Editing a minibinder against a bacterial toxin

The binder covered a surface of a bacterial toxin formed by a short strand near the amino terminus and the helices that follow it. This surface offered exposed backbone, hydrophobic side chains and several arginines. The binder, 80 residues long, met it mainly with helices 1 and 4.

Target sequence: MNRFRLSPEAVQDITAIWTYIAQDNVSMARRVRLELLAVCRRLSQNPGIGHRREDLTDKPVRFFPVYSYLIIYNPDTEPLEIVRVLHGSQNIPRLLE

Starting binder sequence: SLSFKQVAQIINLLLKLLSQELKGNKEFQKTYKDFKKAAKKKDVKGVKKALEKLVAIAAAAGSEDEEMAIQLLRFFEARQ

The predicted pose of the binder on its target:
Amino acid sequence: MNRFRLSPEAVQDITAIWTYIAQDNVSMARRVRLELLAVCRRLSQNPGIGHRREDLTDKPVRFFPVYSYLIIYNPDTEPLEIVRVLHGSQNIPRLLE
Amino acid sequence: SLSFKQVAQIINLLLKLLSQELKGNKEFQKTYKDFKKAAKKKDVKGVKKALEKLVAIAAAAGSEDEEMAIQLLRFFEARQ
């Protein structure tokens, strides 16, 4: 079975996204969370579909957009490691240090 | 590395969200309470049992939340 695992930081990221959206729209918060997880599964089946951002980090990760968020994952891991789930407006280089 | 308390606290963040979404599911609510009691006592076997039951509850309901429950169980197991 194609598998992924969430890092501790990724679990916290998803929780923060849910809490933020739920302040205005709980149904949308649920849909975003479910879509993030669906994309994580898709990435575990085809890790190469994201892109590298050497301008943001030297870590061995790829980026894949979902809504205004970026799923950041290590494509060379099994199960696939989801490293962070960050909003595109955040200081991504600092959060990946 | 993360302590038992830190791991349980992280898992509780998402279980709290699921609890709000599943307010009408009495079996989920009871199992979530069991998780919290086991976590407070640092009862590793009790936490694992509660998380396994949460996976089973989501699976039986055909819930879109089954994957999240599986991820929380695996997260816990990997750090024991």

Every structure and outcome below was computed, and none was confirmed by experiment. Each round edited the current lead, meaning the best binder so far, and was judged against it.

Round 1. The edit p.Arg74Tyr replaced a helix 4 arginine that lay against target Arg3, placing two positive charges together. It was computed to be favorable and was kept. The tyrosine made no steady target contact, so the gain probably came from relieving repulsion.

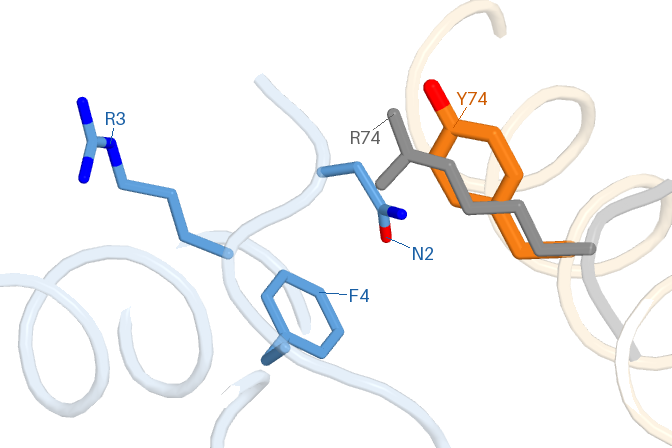
The edit p.Arg74Tyr, with the old side chain gray, the new one orange, and target Asn2, Arg3 and Phe4 blue. Dashes in these pictures mark polar contacts in a single prediction; the discussion ignores those that don't recur across predictions.

Round 2. The edits p.Tyr74Val and p.Phe75Asp changed that tyrosine and its neighbor, whose ring rested on target Pro8 and Val11. Computed to be strongly unfavorable, the pair was discarded. The variant could not be placed reliably on the target. A charge facing a hydrophobic patch was a plausible cause, although neither edit was tested alone.

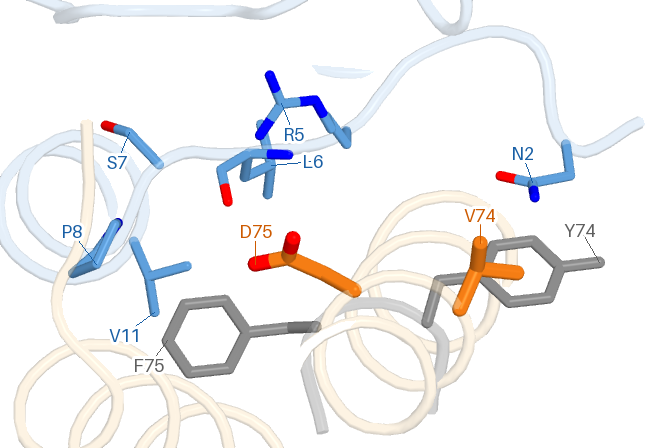
The edits p.Tyr74Val and p.Phe75Asp, overlaid on the earlier pose near target Arg5, Pro8 and Val11.

Round 3. In p.Gln71Phe, the original helix 4 glutamine touched target Phe4 and Leu6 and hydrogen-bonded to the Phe4 backbone. The computed effect was strongly unfavorable, and the current lead stood. No dependable binding arrangement emerged, perhaps because a phenyl ring cannot replace an amide's hydrogen bonds.

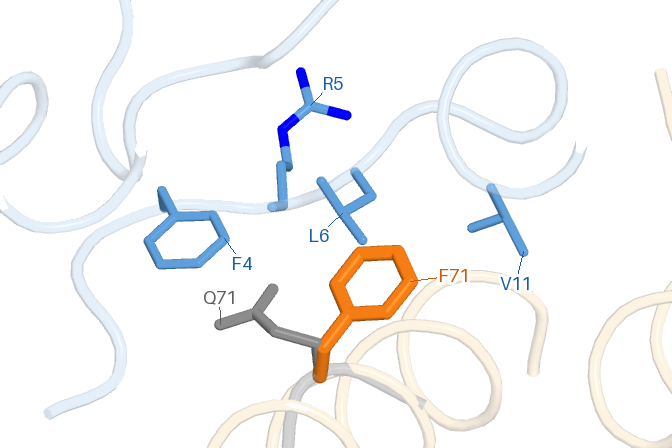
The edit p.Gln71Phe, overlaid on the earlier pose near target Phe4 and Leu6.

Round 4. On helix 1, p.Leu13Ile altered a leucine in contact with target Thr15. This was computed to be strongly favorable, and the variant became the current lead. Isoleucine kept the same partner, while binder Met68 and Arg79 lost their packing against target Arg33 and Pro8, respectively. These contacts did not explain the gain.

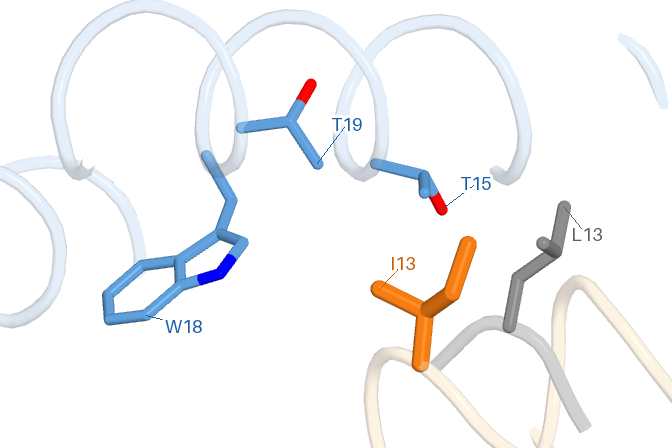
The edit p.Leu13Ile beside target Thr15, Trp18 and Thr19.

Round 5. The edit p.Gln71Leu removed an amide that now hydrogen-bonded to target Asn2 and to the backbone of target Phe4 and Leu6. It was dropped after being computed to be strongly unfavorable. Leucine lay against target Phe4 and Leu37, and packing increased elsewhere, but this apparently could not repay the lost hydrogen bonds.

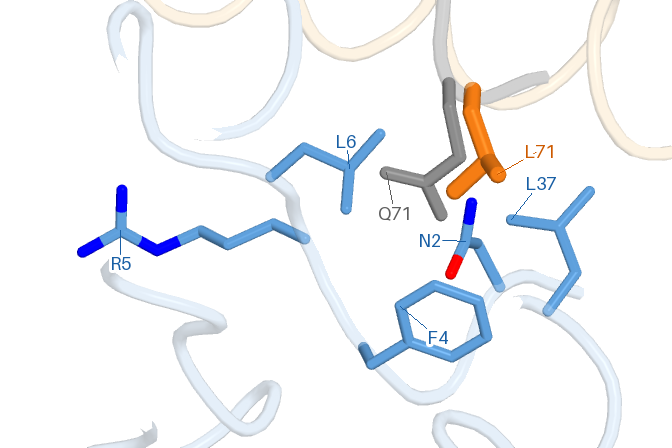
The edit p.Gln71Leu with target Asn2, Phe4, Leu6 and Leu37.

Round 6. With p.Ile70Phe, a ring replaced a helix 4 side chain that leaned on target Asn2. The computed result was unfavorable, so isoleucine stayed. Phenylalanine found no lasting partner on the target, and its bulk may have been hard to accommodate.

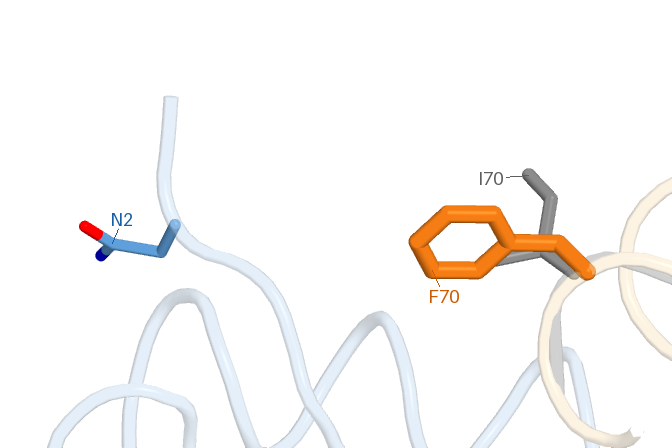
The edit p.Ile70Phe near target Asn2.

Round 7. Near the end of helix 4, p.Arg79Thr shortened a residue that only grazed target Pro8. The edit was computed to be strongly favorable and was carried forward. Threonine settled against the proline, and binder Met68 regained contact with target Arg33. A compact, neutral side chain probably suited this nonpolar spot better than a long, charged one.

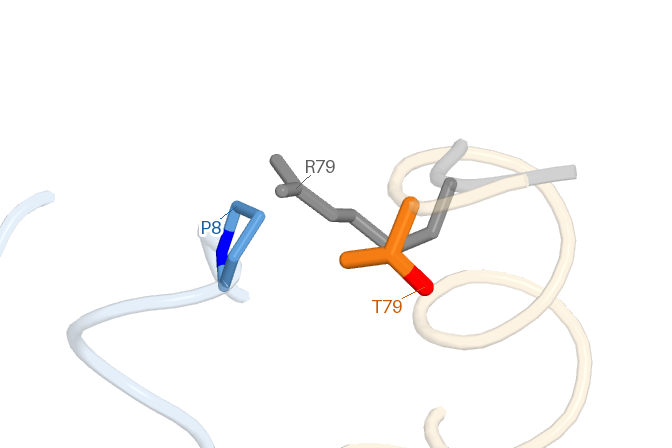
The edit p.Arg79Thr beside target Pro8.

Round 8. The edit p.Glu21Ser removed a helix 1 glutamate that lay along target Arg30 and formed a salt bridge with it. Its computed effect was about neutral, leaving the current lead in place. Serine scarcely reached the arginine. The bridge seemed dispensable, possibly because other acidic binder residues also paired with target Arg30.

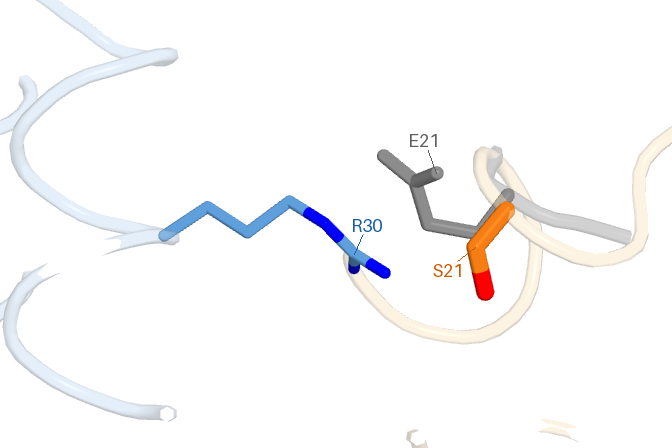
The edit p.Glu21Ser near target Arg30.

Round 9. In p.Gln71Tyr, tyrosine replaced the glutamine bonded to the backbone of target Phe4 and Leu6. The change was computed to be strongly unfavorable and was not kept. The binder's placement became uncertain. Tyrosine can form hydrogen bonds, but its hydroxyl presumably sat too far out to imitate the amide.

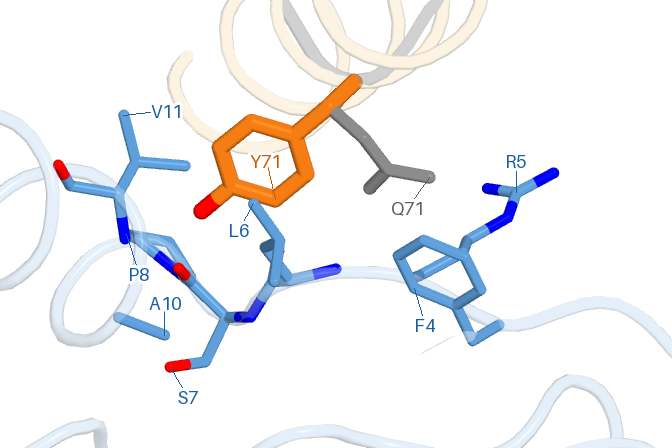
The edit p.Gln71Tyr, overlaid on the earlier pose near target Phe4, Leu6 and Val11.

Round 10. The edit p.Gln71Trp exchanged the same strand-bound glutamine for tryptophan. A strongly unfavorable computed outcome left the current lead unchanged. The binder adopted a different pose, in which tryptophan touched target Leu6, Val11, Ile14, Trp18, Arg33 and Leu37 and hydrogen-bonded to target Thr15. Even this extensive contact appeared a poor substitute for pairing with the strand.

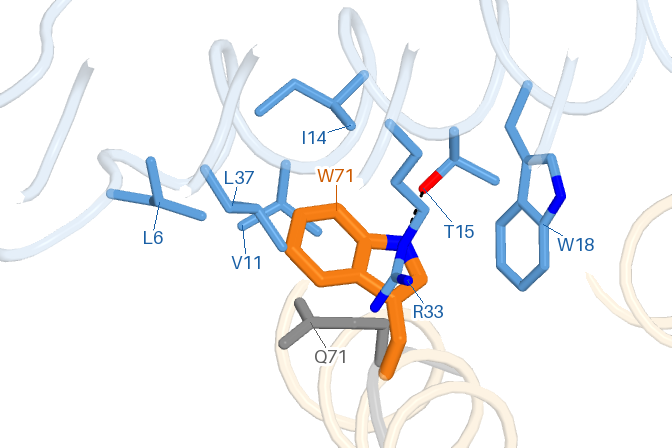
The edit p.Gln71Trp near target Leu6, Thr15 and Trp18, with the old binder overlaid on the new pose.

Round 11. The edit p.Ile70Val trimmed an isoleucine that by then only brushed target Arg3. It was computed to be roughly neutral and was not adopted. Valine, like phenylalanine in round 6, had no steady target contact, suggesting that size rather than lost contact had caused that earlier penalty.

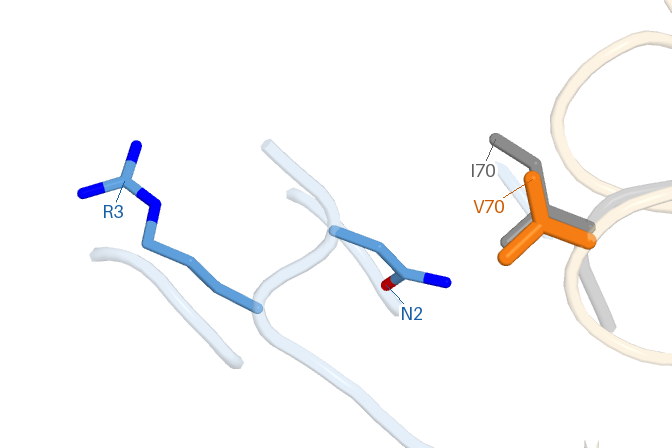
The edit p.Ile70Val near target Asn2 and Arg3.

Round 12. With p.Gln71Thr, a shorter polar residue replaced the glutamine that gripped the backbone of target Phe4 and Leu6. The variant was computed to be strongly unfavorable and was set aside. Threonine touched only target Leu6. Among other shifts, binder Glu21 and Asp65 lost their salt bridges to target Arg30. Polarity without glutamine's reach seemed insufficient.

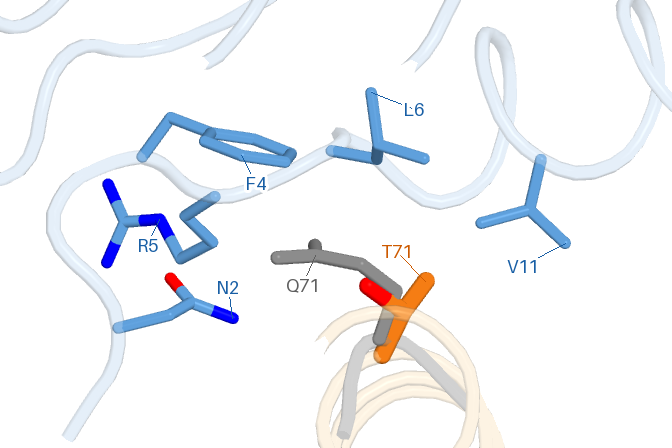
The edit p.Gln71Thr with target Phe4, Arg5 and Leu6.

Round 13. The edits p.Glu64Asp and p.Asp65Asn came together. Binder Glu64, in a loop, had touched target Leu34 and formed a salt bridge with target Arg30, while binder Asp65 had bridged target Arg30 and Arg33. The pair was computed to make little difference, and the current lead remained. Both new residues made only glancing contacts, but binder Glu21 gained a bridge to target Arg33, which may have compensated.

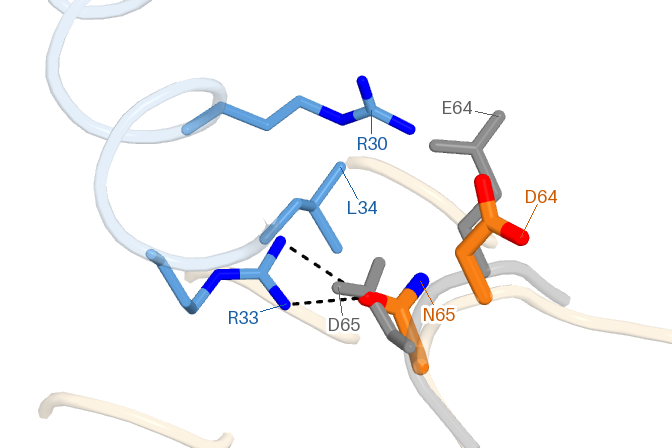
The edits p.Glu64Asp and p.Asp65Asn near target Arg30, Arg33 and Leu34.

Round 14. On helix 4, p.Asp65Trp and p.Leu72Trp replaced the aspartate paired with target Arg30 and Arg33 and a leucine that skimmed target Val11. Together they were computed to be unfavorable, and neither was retained. Binder Trp65 hardly met target Arg33, and binder Trp72 had no steady target contact. Binder Glu21 lost its bridge to target Arg30, although binder Glu64 gained one to target Arg33. The variant seemingly traded charge pairing for unused bulk, but the cost could not be assigned to either edit.

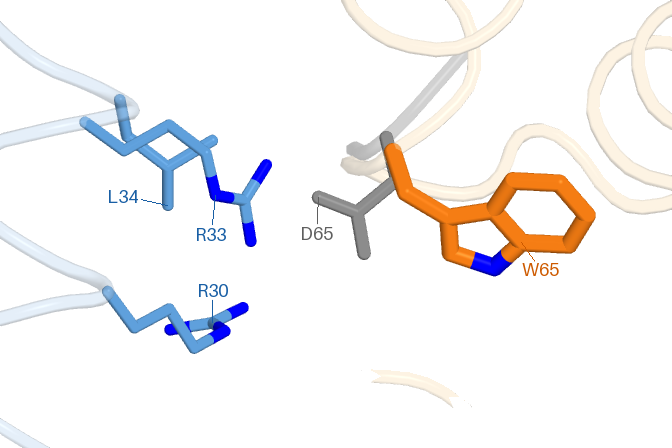
The edit p.Asp65Trp near target Arg30, Arg33 and Leu34.

Round 15. On helix 1, p.Leu14Gln and p.Leu17Asp replaced one leucine that lightly touched target Thr15 and Arg33 and another that rested on target Trp18. The combination was computed to be favorable and entered the current lead. Binder Gln14 hydrogen-bonded to target Thr15 and Arg33. Binder Asp17 lay against target Trp18 and Arg30 and formed salt bridges with target Arg30 and Arg33, while binder Glu64 lost its bridge to target Arg30. Polar side chains probably matched this arginine-rich patch better, although the two contributions were not separated.

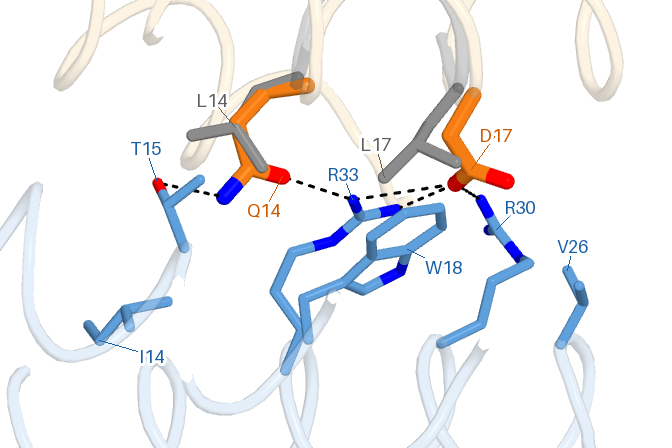
The edits p.Leu14Gln and p.Leu17Asp with target Thr15, Trp18, Arg30 and Arg33.

Round 16. The edit p.Phe75Tyr added a hydroxyl to the ring covering target Pro8 and Val11. The computed outcome was essentially neutral, so phenylalanine stayed. Tyrosine preserved both contacts and also touched and hydrogen-bonded to target Gln12. The extra bond may have added little because water could satisfy the same groups.

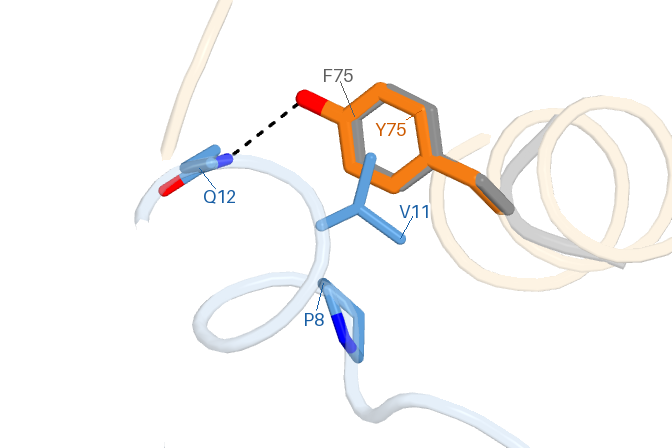
The edit p.Phe75Tyr beside target Pro8, Val11 and Gln12.

Round 17. In p.Glu67Asp, a helix 4 glutamate lying against target Phe4 and Leu37 was shortened. Computed to be about neutral, the edit was not carried forward. Aspartate kept contact with target Phe4, lost target Leu37 and formed a salt bridge with target Arg41, while binder Glu64 again bridged target Arg30. The added charge pairing may have balanced the lost packing.

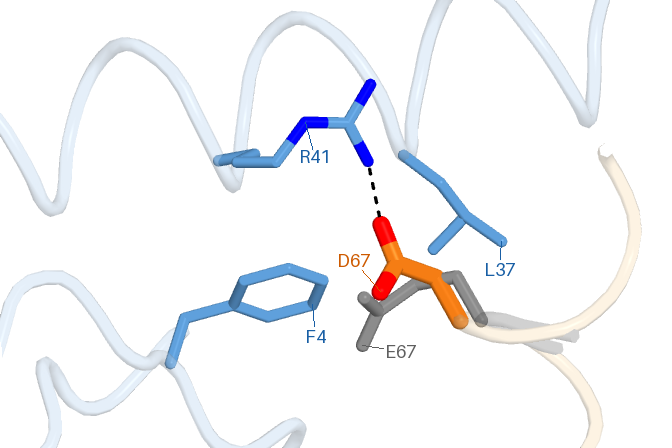
The edit p.Glu67Asp with target Phe4, Leu37 and Arg41.

The best design overall came from round 15 and carried p.Leu13Ile, p.Leu14Gln, p.Leu17Asp, p.Arg74Tyr and p.Arg79Thr. It was computed to be far more favorable than the start, and its interface was predicted with confidence.

Final binder sequence: SLSFKQVAQIINIQLKDLSQELKGNKEFQKTYKDFKKAAKKKDVKGVKKALEKLVAIAAAAGSEDEEMAIQLLYFFEATQ

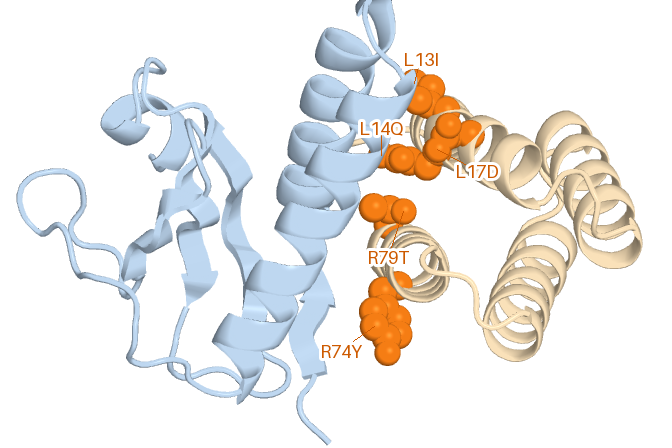
The whole final complex, with the target pale blue, the binder pale orange and side chains that differ from the start as orange spheres.

Above all, the predictions favored glutamine at binder position 71, hydrogen-bonded to the backbone of target Phe4 and Leu6. Nearby, they favored an aromatic ring at binder position 75 over target Pro8 and Val11, compact threonine at binder position 79, and uncharged tyrosine at binder position 74, which ultimately rested on target Arg5. On helix 1 they preferred Ile13 against target Thr15 and Trp18, together with the binder's Gln14 and Asp17 pair facing target Thr15, Arg30 and Arg33. Acidic residues suited those arginines, although several individual salt bridges appeared replaceable. On the binder, the predictions argued against every tested replacement of Gln71, arginine at 74 or 79, a bulky ring at 70, valine at 74 combined with aspartate at 75, and paired tryptophans at 65 and 72.